User: What is the target?

Model: It is a DUF3081 family protein from Vibrio, possibly just one domain of it.

User: Where does the nanobody sit on it? Here are the sequences.

Target: MSYKIDPNDIQHTYDLVMSRGIPTEHGRVLDGVEARVDCGDYEVYLRGYGAQVKMRGHNSYHVDYAEQALRDDFLRRVAAMAK

Starting nanobody: QVQLQESGGGLVQAGDSLRLSCAASGRTGGLLVAGWFRQAPGKEREFVAGISLLFGNTHYADFVKGRFTISRDNVKNTVYLQMNSLKPEDTAVYYCAARNLLKISTRPEEYAYWGQGTQVTVSS

In silico complex, binder last:
């Protein structure tokens, strides 16, 4: 049973990290969560703590992760940052 | 740096249509939202329409309701506003705006980049 994050929280956290984070080579980072945009492929994603979530559409996403627990912990962090 | 250039404005009669274009140049790869705003003499700049450059979803001001359509061509880095059934109260300078954030904001102060504007005049 995987944690299901609200896609709006992904969007909100992306905007928060880009607004308040410090620069990295490919984006910005806040509280260990890096927001990036891949300009060549028009892809935006959040990454950190052994996982990443990539937006696929307005209401859809894909998550890459090393382990299931890291996936769920990361998505809960993303959702918590959106509050 | 990003430059936005509007075109397609002009003088038309009530009931006519116009299509506005907004061409983006420079370092456009970080832009995520584009929008159209308008400003009539003596009024504040107001939101007309916005579009996600990433996903294509749109948002319109209440006064637009079915008359205007925003669209994009990411290959050409261009955003369009198709304006149908124009009314004299649509007379304004129309501005293209863009931002590096995902939310389609209706607030002008949240947009980082602006064009110079194109005049639309709708006569009776």
């Amino acid at each position: 049973m995987s944690y299901k994050i609200d896609p709006n929280d992904i969007q909100h956290t992306y905007d928060l990290v880009m607004s308040r984070g410090i620069p990295t080579e490919h984006g910005r980072v806040l509280d260990g969560v890096e927001a990036r945009v891949d300009c060549g492929d028009y892809e935006v994603y959040l990454r950190g703590y052994g996982a990443q979530v990539k937006m696929r559409g307005h209401n859809s996403y894909h998550v890459d992760y090393a382990e299931q627990a890291l996936r769920d912990d990361f998505l809960r962090r993303v959702a918590a940052m959106a509050k | 740096q990003v430059q936005l250039q509007e075109s397609g404005g002009g003088l038309v009669q009530a009931g006519d249509s116009l299509r506005l274009s907004c061409a983006a140049s420079g370092r456009t790869g970080g832009l995520l939202v584009a929008g159209w705003f308008r400003q009539a003499p003596g009024k504040e700049r107001e939101f007309v329409a916005g579009i996600s450059l990433l996903f294509g979803n749109t948002h319109y001001a209440d006064f637009v309701k079915g008359r205007f359509t925003i669209s994009r061509d990411n290959v050409k880095n261009t955003v369009y506003l198709q304006m149908n059934s124009l009314k004299p109260e649509d007379t304004a300078v129309y501005y293209c705006a863009a931002r590096n954030l995902l939310k389609i904001s209706t607030r002008p102060e949240e947009y980082a980049y602006w064009g110079q504007g194109t005049q639309v005049t709708v006569s009776s």

Model: The target's site combines a helical stretch, including Q11, H12, Y14 and D15, with strand residues V37, Y42, V44 and M55, plus loop residues C39 and R56 to H58. Numbering is sequential along each chain, with no antibody scheme. Every structure and binding outcome here is computed, not measured.

User: I'm considering the binder mutant with G30F and N57P. G30, in CDR1, grazes target C39, and N57, in CDR2, rests on target H58. Does it bind better or worse than the starting design, our first reference?

Model: Worse; predicted binding drops, and no reliable pose emerges. Losing a flexible glycine or adding a rigid proline could distort either loop.

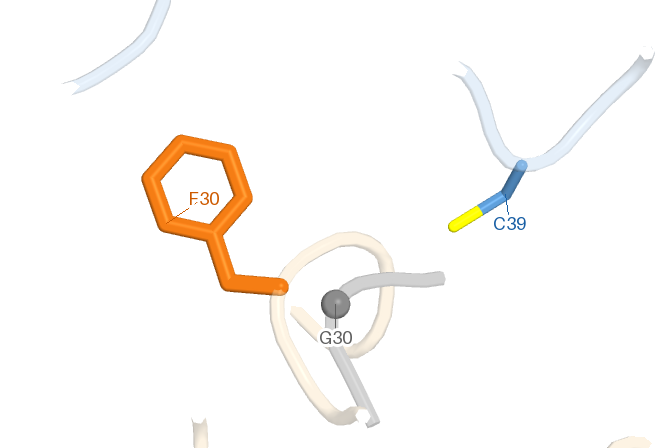
G30F beside target C39, with the old side chain gray, the new one orange and target residues blue. The close-ups each come from a single predicted structure, whose polar contacts are dashed; a bond that most other predictions lack is treated as absent in the text.

User: Do L54W, F55Y and L102F hold the target more firmly? L54 touches target Y42 and V44, and F55 lies along target M55 to H58. L102, in CDR3, contacts target Q11, Y14 and V44, and its backbone hydrogen-bonds to target D15.

Model: No, less firmly in the prediction, with no dependable placement. Enlarging three contact residues at once may crowd the interface.

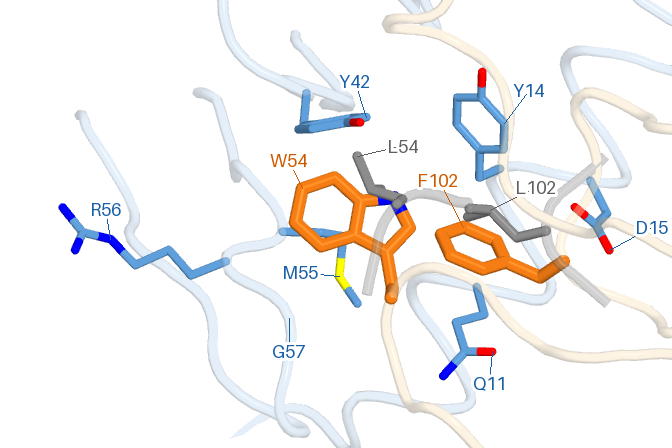
L102F and L54W with target Q11, Y14, D15 and Y42.

User: With G30V, by target C39, and F55Y, along target M55 to H58, is binding tightened or loosened?

Model: Loosened, by the look of the prediction, and the pose is uncertain. Valine restricts the backbone and tyrosine adds a polar hydroxyl; either could be responsible.

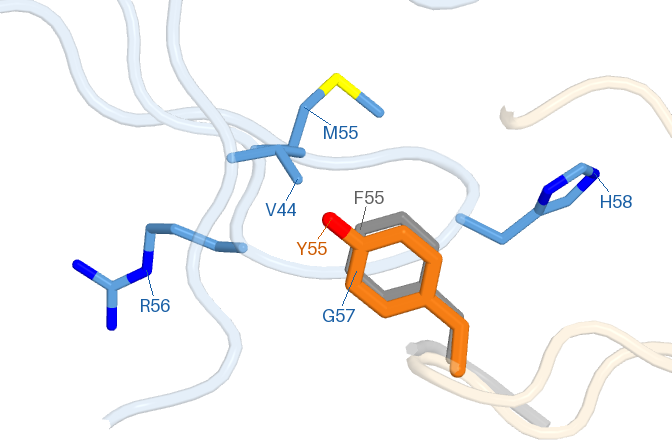
F55Y with target V44 and M55 to H58.

User: Is L32M with L101I better or worse? L32 leans on target Y14, and L101 on target D15.

Model: Worse, as modelled, with no convincing complex. Both substitutions stay hydrophobic, so side-chain shape may matter at one or both positions.

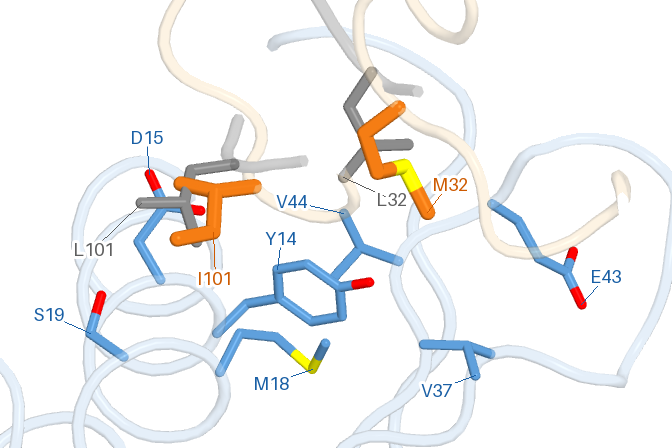
L101I and L32M with target Y14, D15, M18 and S19.

User: L53, in CDR2, has no steady contact with the target. Does L53I give a firmer hold?

Model: Yes, a far firmer one is predicted, and this mutant becomes the reference. I53 makes no steady contact either, but its neighbor L54 trades target V44 for V37. Isoleucine branches closer to the backbone, which may settle the loop differently, though the contacts hardly explain so large a gain.

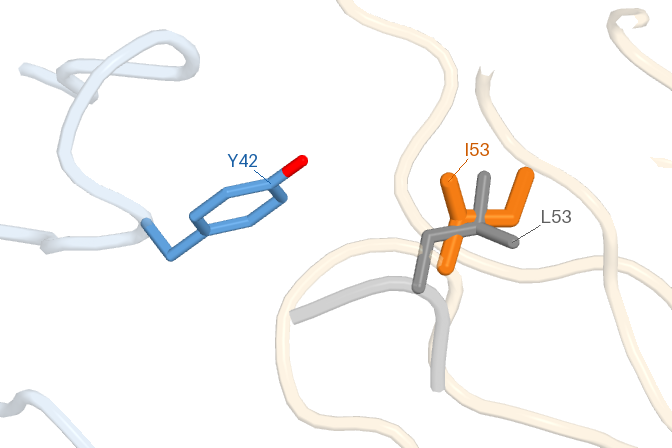
L53I near target Y42.

User: L54 now sits against target V37 and Y42. Does L54Y tighten or loosen binding?

Model: It loosens it in the model. Y54 keeps both contacts and adds target V44. Binder F55 also reaches target V44, and L102 reaches target M55, but F55 loses target R56 and H58. The bigger ring seems to push its neighbor off the target loop.

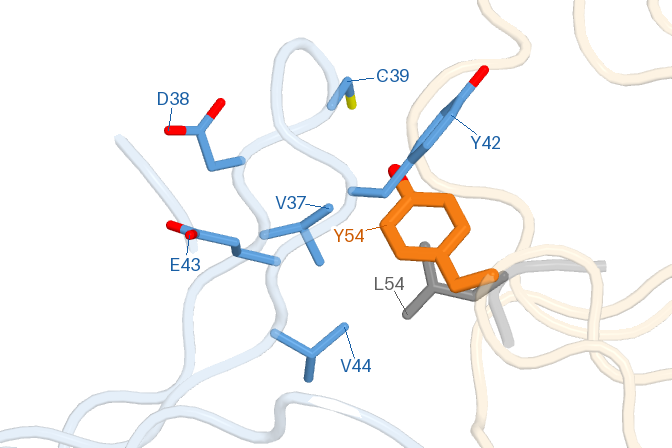
L54Y with target V37, Y42 and V44.

User: Would N100R with K103Q be better or worse? N100 makes no steady contact, while K103 hydrogen-bonds to target D15 through its backbone.

Model: Better; predicted binding improves, and both substitutions join I53 in the reference. Q103 keeps the backbone bond, lies against target Q11 and H12, and hydrogen-bonds to H12. Its neutral amide plausibly suits this polar helix face. R100 has no steady contact, but its contribution cannot be separated out.

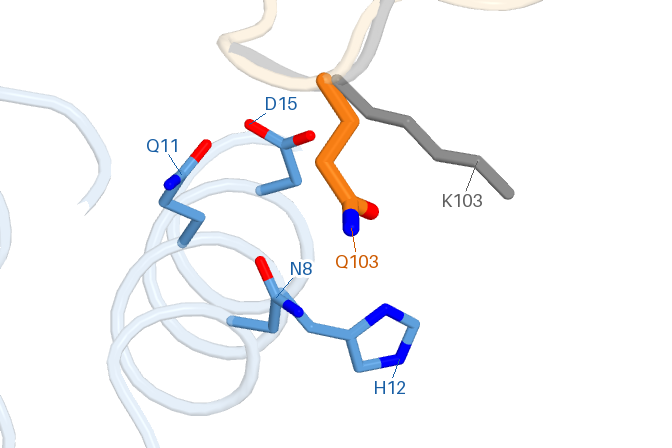
K103Q with target N8, Q11, H12 and D15.

User: Is the target held more firmly with L54P, F55Y and L102P? These replace the residues on target V37 and Y42, on M55 to H58, and on Q11, Y14, V44 and D15, respectively.

Model: No, much less firmly by prediction, and no trustworthy pose remains. Proline constrains loops and lacks a backbone NH, so it could disturb both CDR2 and the bond to target D15.

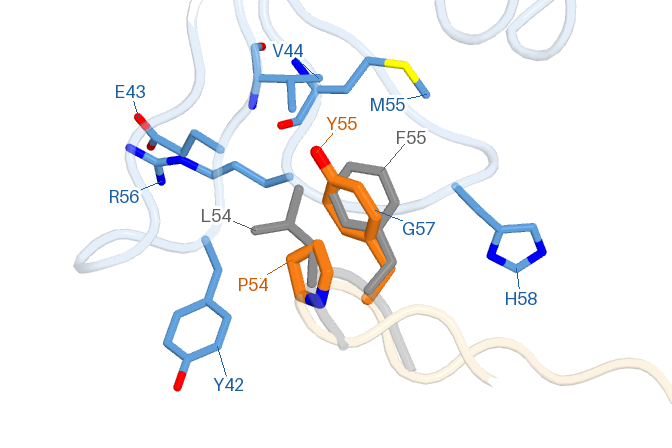
F55Y and L54P laid onto the reference pose, with target Y42, V44 and M55 to H58.

User: What about L54M, at target V37 and Y42, with L102S, at target Q11, Y14 and V44: tighter or looser?

Model: Much looser, the prediction suggests, with the binder's position unresolved. Serine would remove most of the hydrophobic contact at 102, though the methionine may contribute too.

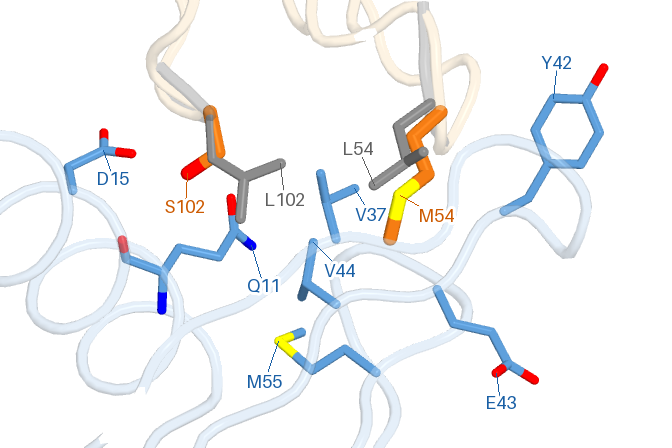
L54M and L102S laid onto the reference pose, with target Q11, V37, Y42 and V44.

User: F55L with L102F swaps the residue types facing target M55 to H58 and target Q11, Y14 and V44. Better or worse?

Model: Far worse in the model, and the pose shifts. L55 touches only target Q11, while F102 keeps the old contacts and also presses on target D15. Framework N77 gains a hydrogen bond to target Y42, but binder L54, N57 and Q103 lose target V37, H58 and Q11, respectively. Hydrophobicity alone apparently cannot hold the original arrangement.

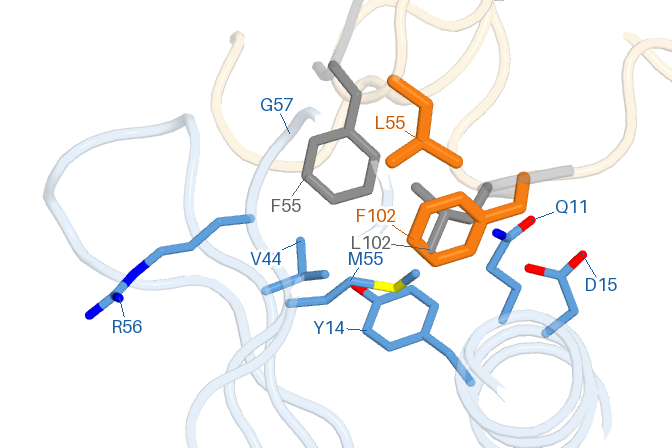
L102F and F55L with target Q11, Y14, D15, V44 and M55.

User: Does F55Q alone, replacing the ring along target M55 to H58, bind more firmly?

Model: No, a far weaker hold is expected, with no credible pose. This isolates position 55, and suggests that a flexible polar amide cannot replace a flat nonpolar ring against that stretch.

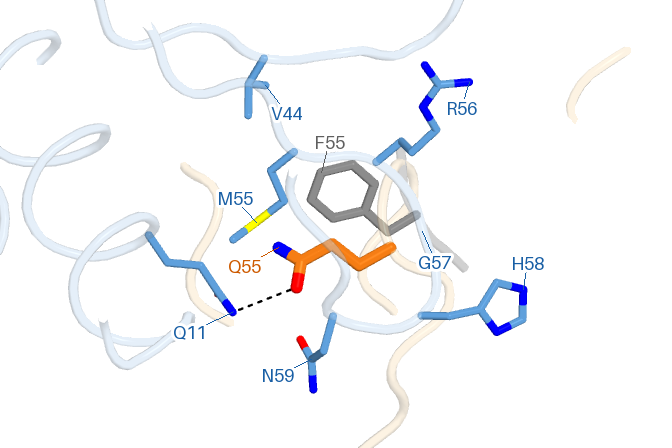
F55Q with target Q11, V44 and M55 to H58.

User: Do G30R, L54F and L101I tighten or loosen things? The old residues meet target C39 faintly, V37 and Y42, and D15, respectively.

Model: They loosen predicted binding sharply, leaving the complex ill-defined. A ring at 54 may crowd its neighbors, as tyrosine seemed to, but the blame cannot be divided.

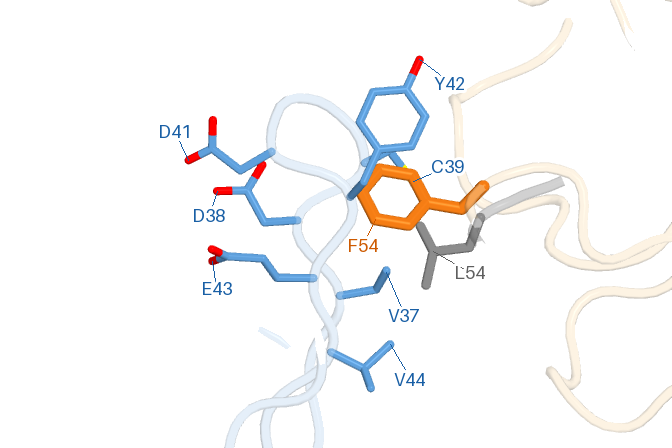
L54F laid onto the reference pose, with target V37, C39, Y42 and V44.

User: Is G30S, at that faint contact with target C39, better or worse?

Model: Neither; it is predicted to be about the same, so the reference keeps glycine. S30 still only brushes target C39, suggesting that a small side chain fits without adding anything.

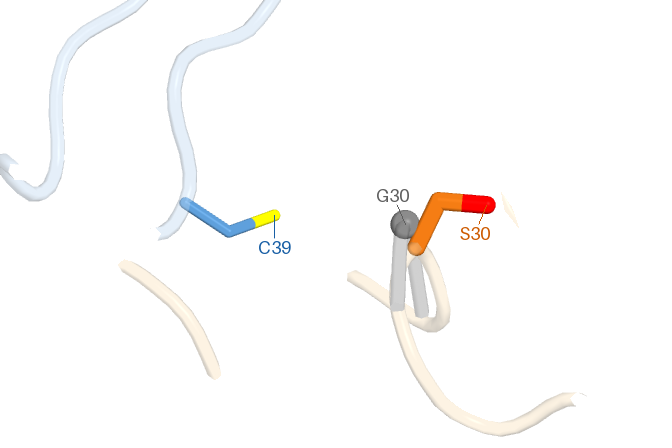
G30S beside target C39.

User: Do G30N, L32F and L102D give a firmer grip? G30 skims target C39, L32 meets target Y14, and L102 covers target Q11, Y14 and V44.

Model: No, the computed grip is far weaker, and no pose is convincing. Aspartate would put a negative charge on a partly hydrophobic patch near target D15, a likely penalty, although the CDR1 changes may also hurt.

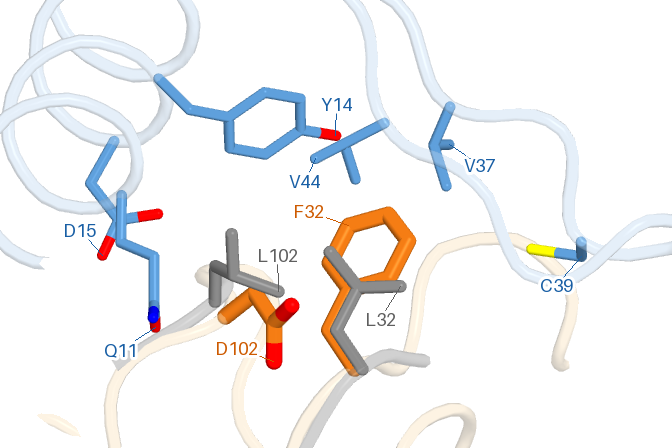
L102D and L32F laid onto the reference pose, with target Q11, Y14, D15 and V44.

User: N57 rests on target H58. Is binding tightened or loosened by N57T?

Model: Greatly loosened, going by the model. T57 still touches target H58, but binder F55 loses that residue and Q103 loses target Q11. The branched threonine may alter the CDR2 turn enough to tilt the binder.

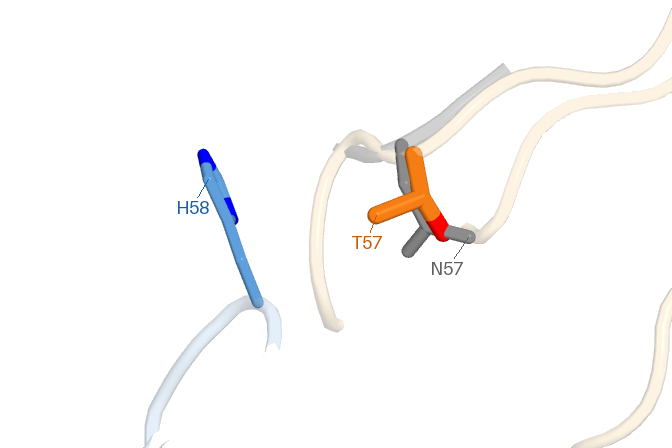
N57T beside target H58.

User: L101 lies against target D15. Would L101K bind better or worse?

Model: Worse, according to the prediction. K101 stays on target D15 and gains a hydrogen bond to target S19, but no salt bridge appears. The contacts don't explain the drop; perhaps leucine's compact nonpolar shape is worth more than the new bond.

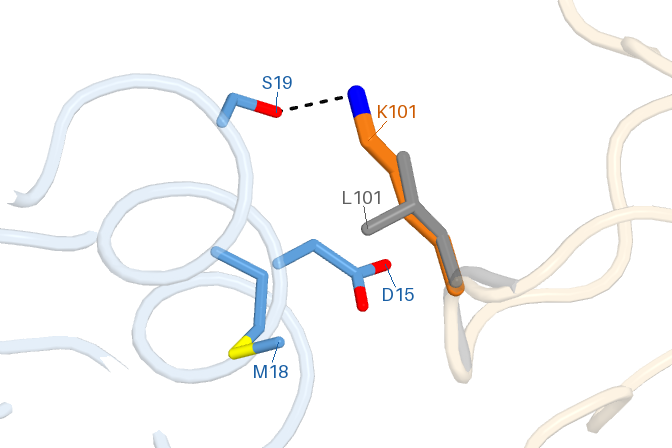
L101K with target D15, M18 and S19.

User: Do V33A, A34S and L54A hold the target more firmly? V33 and A34 have no steady contact, while L54 touches target V37 and Y42.

Model: Yes, more firmly in the model, and all three enter the reference. A33 and S34 make no steady contact, and A54 keeps only target Y42. However, binder L32 and I53 now reach target Y42, and F55 reaches target V44. Trimming side chains may let the loops sit closer, though no single substitution can take the credit.

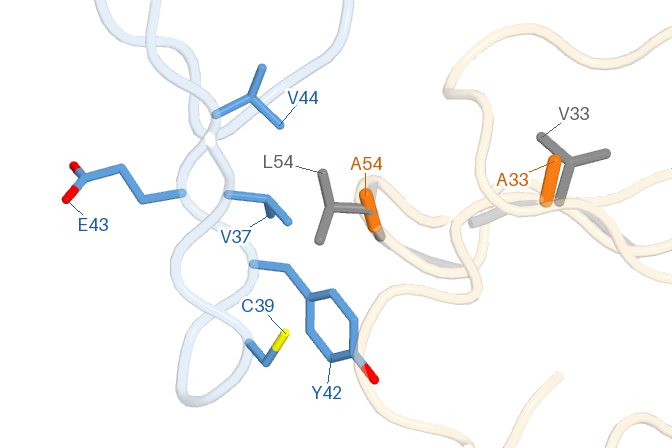
L54A and V33A with target V37, Y42 and V44.

User: F55 now spans target Q11, V44 and M55 to H58, and L102 still meets target Q11, Y14, V44 and D15. Is F55Q with L102H tighter or looser?

Model: Far looser, as computed, without a reliable pose. Both central hydrophobic residues become more polar, and F55Q was already damaging alone, so histidine's share is unknown.

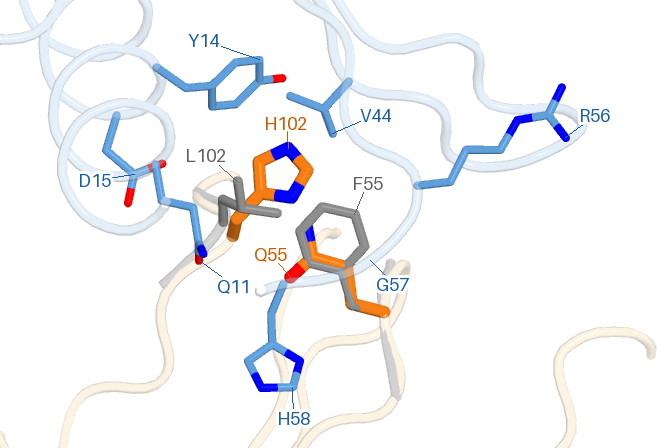
F55Q and L102H laid onto the reference pose, with target Q11, Y14, D15, V44 and R56 to H58.

User: Is F55I with L101H better or worse? F55 has that same broad footprint, and L101 touches target D15.

Model: Far worse; predicted binding falls steeply, and the placement is uncertain. Isoleucine probably cannot cover what the flat ring does, and histidine may also suit 101 poorly.

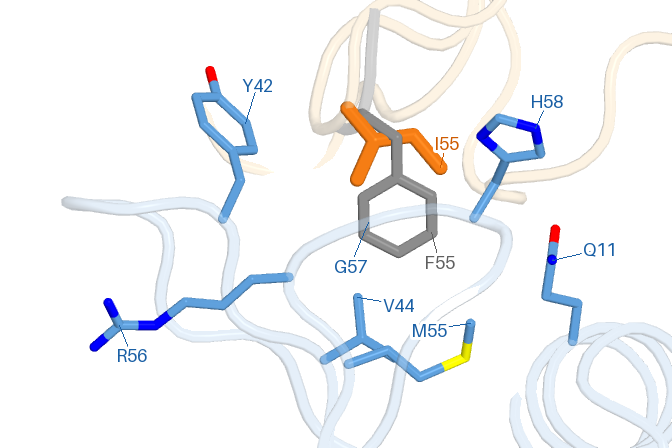
F55I laid onto the reference pose, with target Q11, V44 and M55 to H58.

User: Which design is best overall?

Model: The one carrying V33A, A34S, L53I, L54A, N100R and K103Q. It is predicted to bind far better than the starting nanobody, with moderate confidence in its interface.

Final design: QVQLQESGGGLVQAGDSLRLSCAASGRTGGLLASGWFRQAPGKEREFVAGISIAFGNTHYADFVKGRFTISRDNVKNTVYLQMNSLKPEDTAVYYCAARRLLQISTRPEEYAYWGQGTQVTVSS

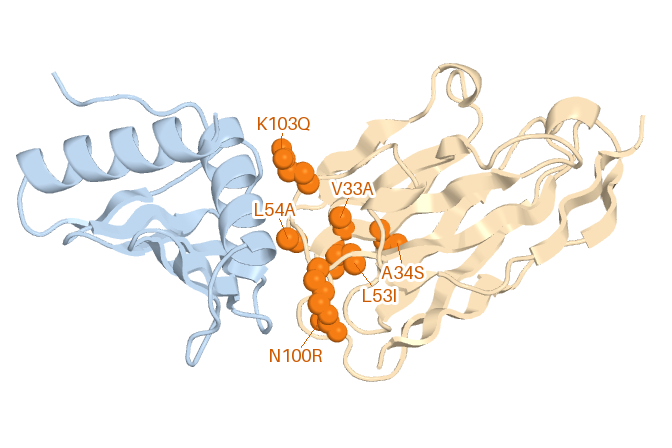
The final complex, with the target pale blue, the binder pale orange and the changed side chains as orange spheres.

User: So what does this target want from a binder?

Model: The predictions favor two hydrophobic anchors: binder F55 across target Q11, V44 and M55 to H58, and binder L102 against target Q11, Y14 and V44. Every mutant altering either fared worse, though L102 never changed alone.

Along the target helix, they favor backbone hydrogen bonds from binder 102 and 103 to D15, leucine at 101, and glutamine at 103 bonding to target H12, which arrived together with R100. In CDR2, they favor isoleucine at 53, asparagine at 57 against target H58, and alanine at 54, at least alongside A33 and S34. Binder L32, I53, A54 and framework N74 then gather around target Y42. Position 30 accepts glycine or serine.

They argue against rings at 54, polar or aliphatic replacements at 55, threonine at 57, lysine at 101 and, less certainly, prolines in the contact loops. Above all, they disfavor gaining a contact at the cost of pulling binder F55 off the target loop.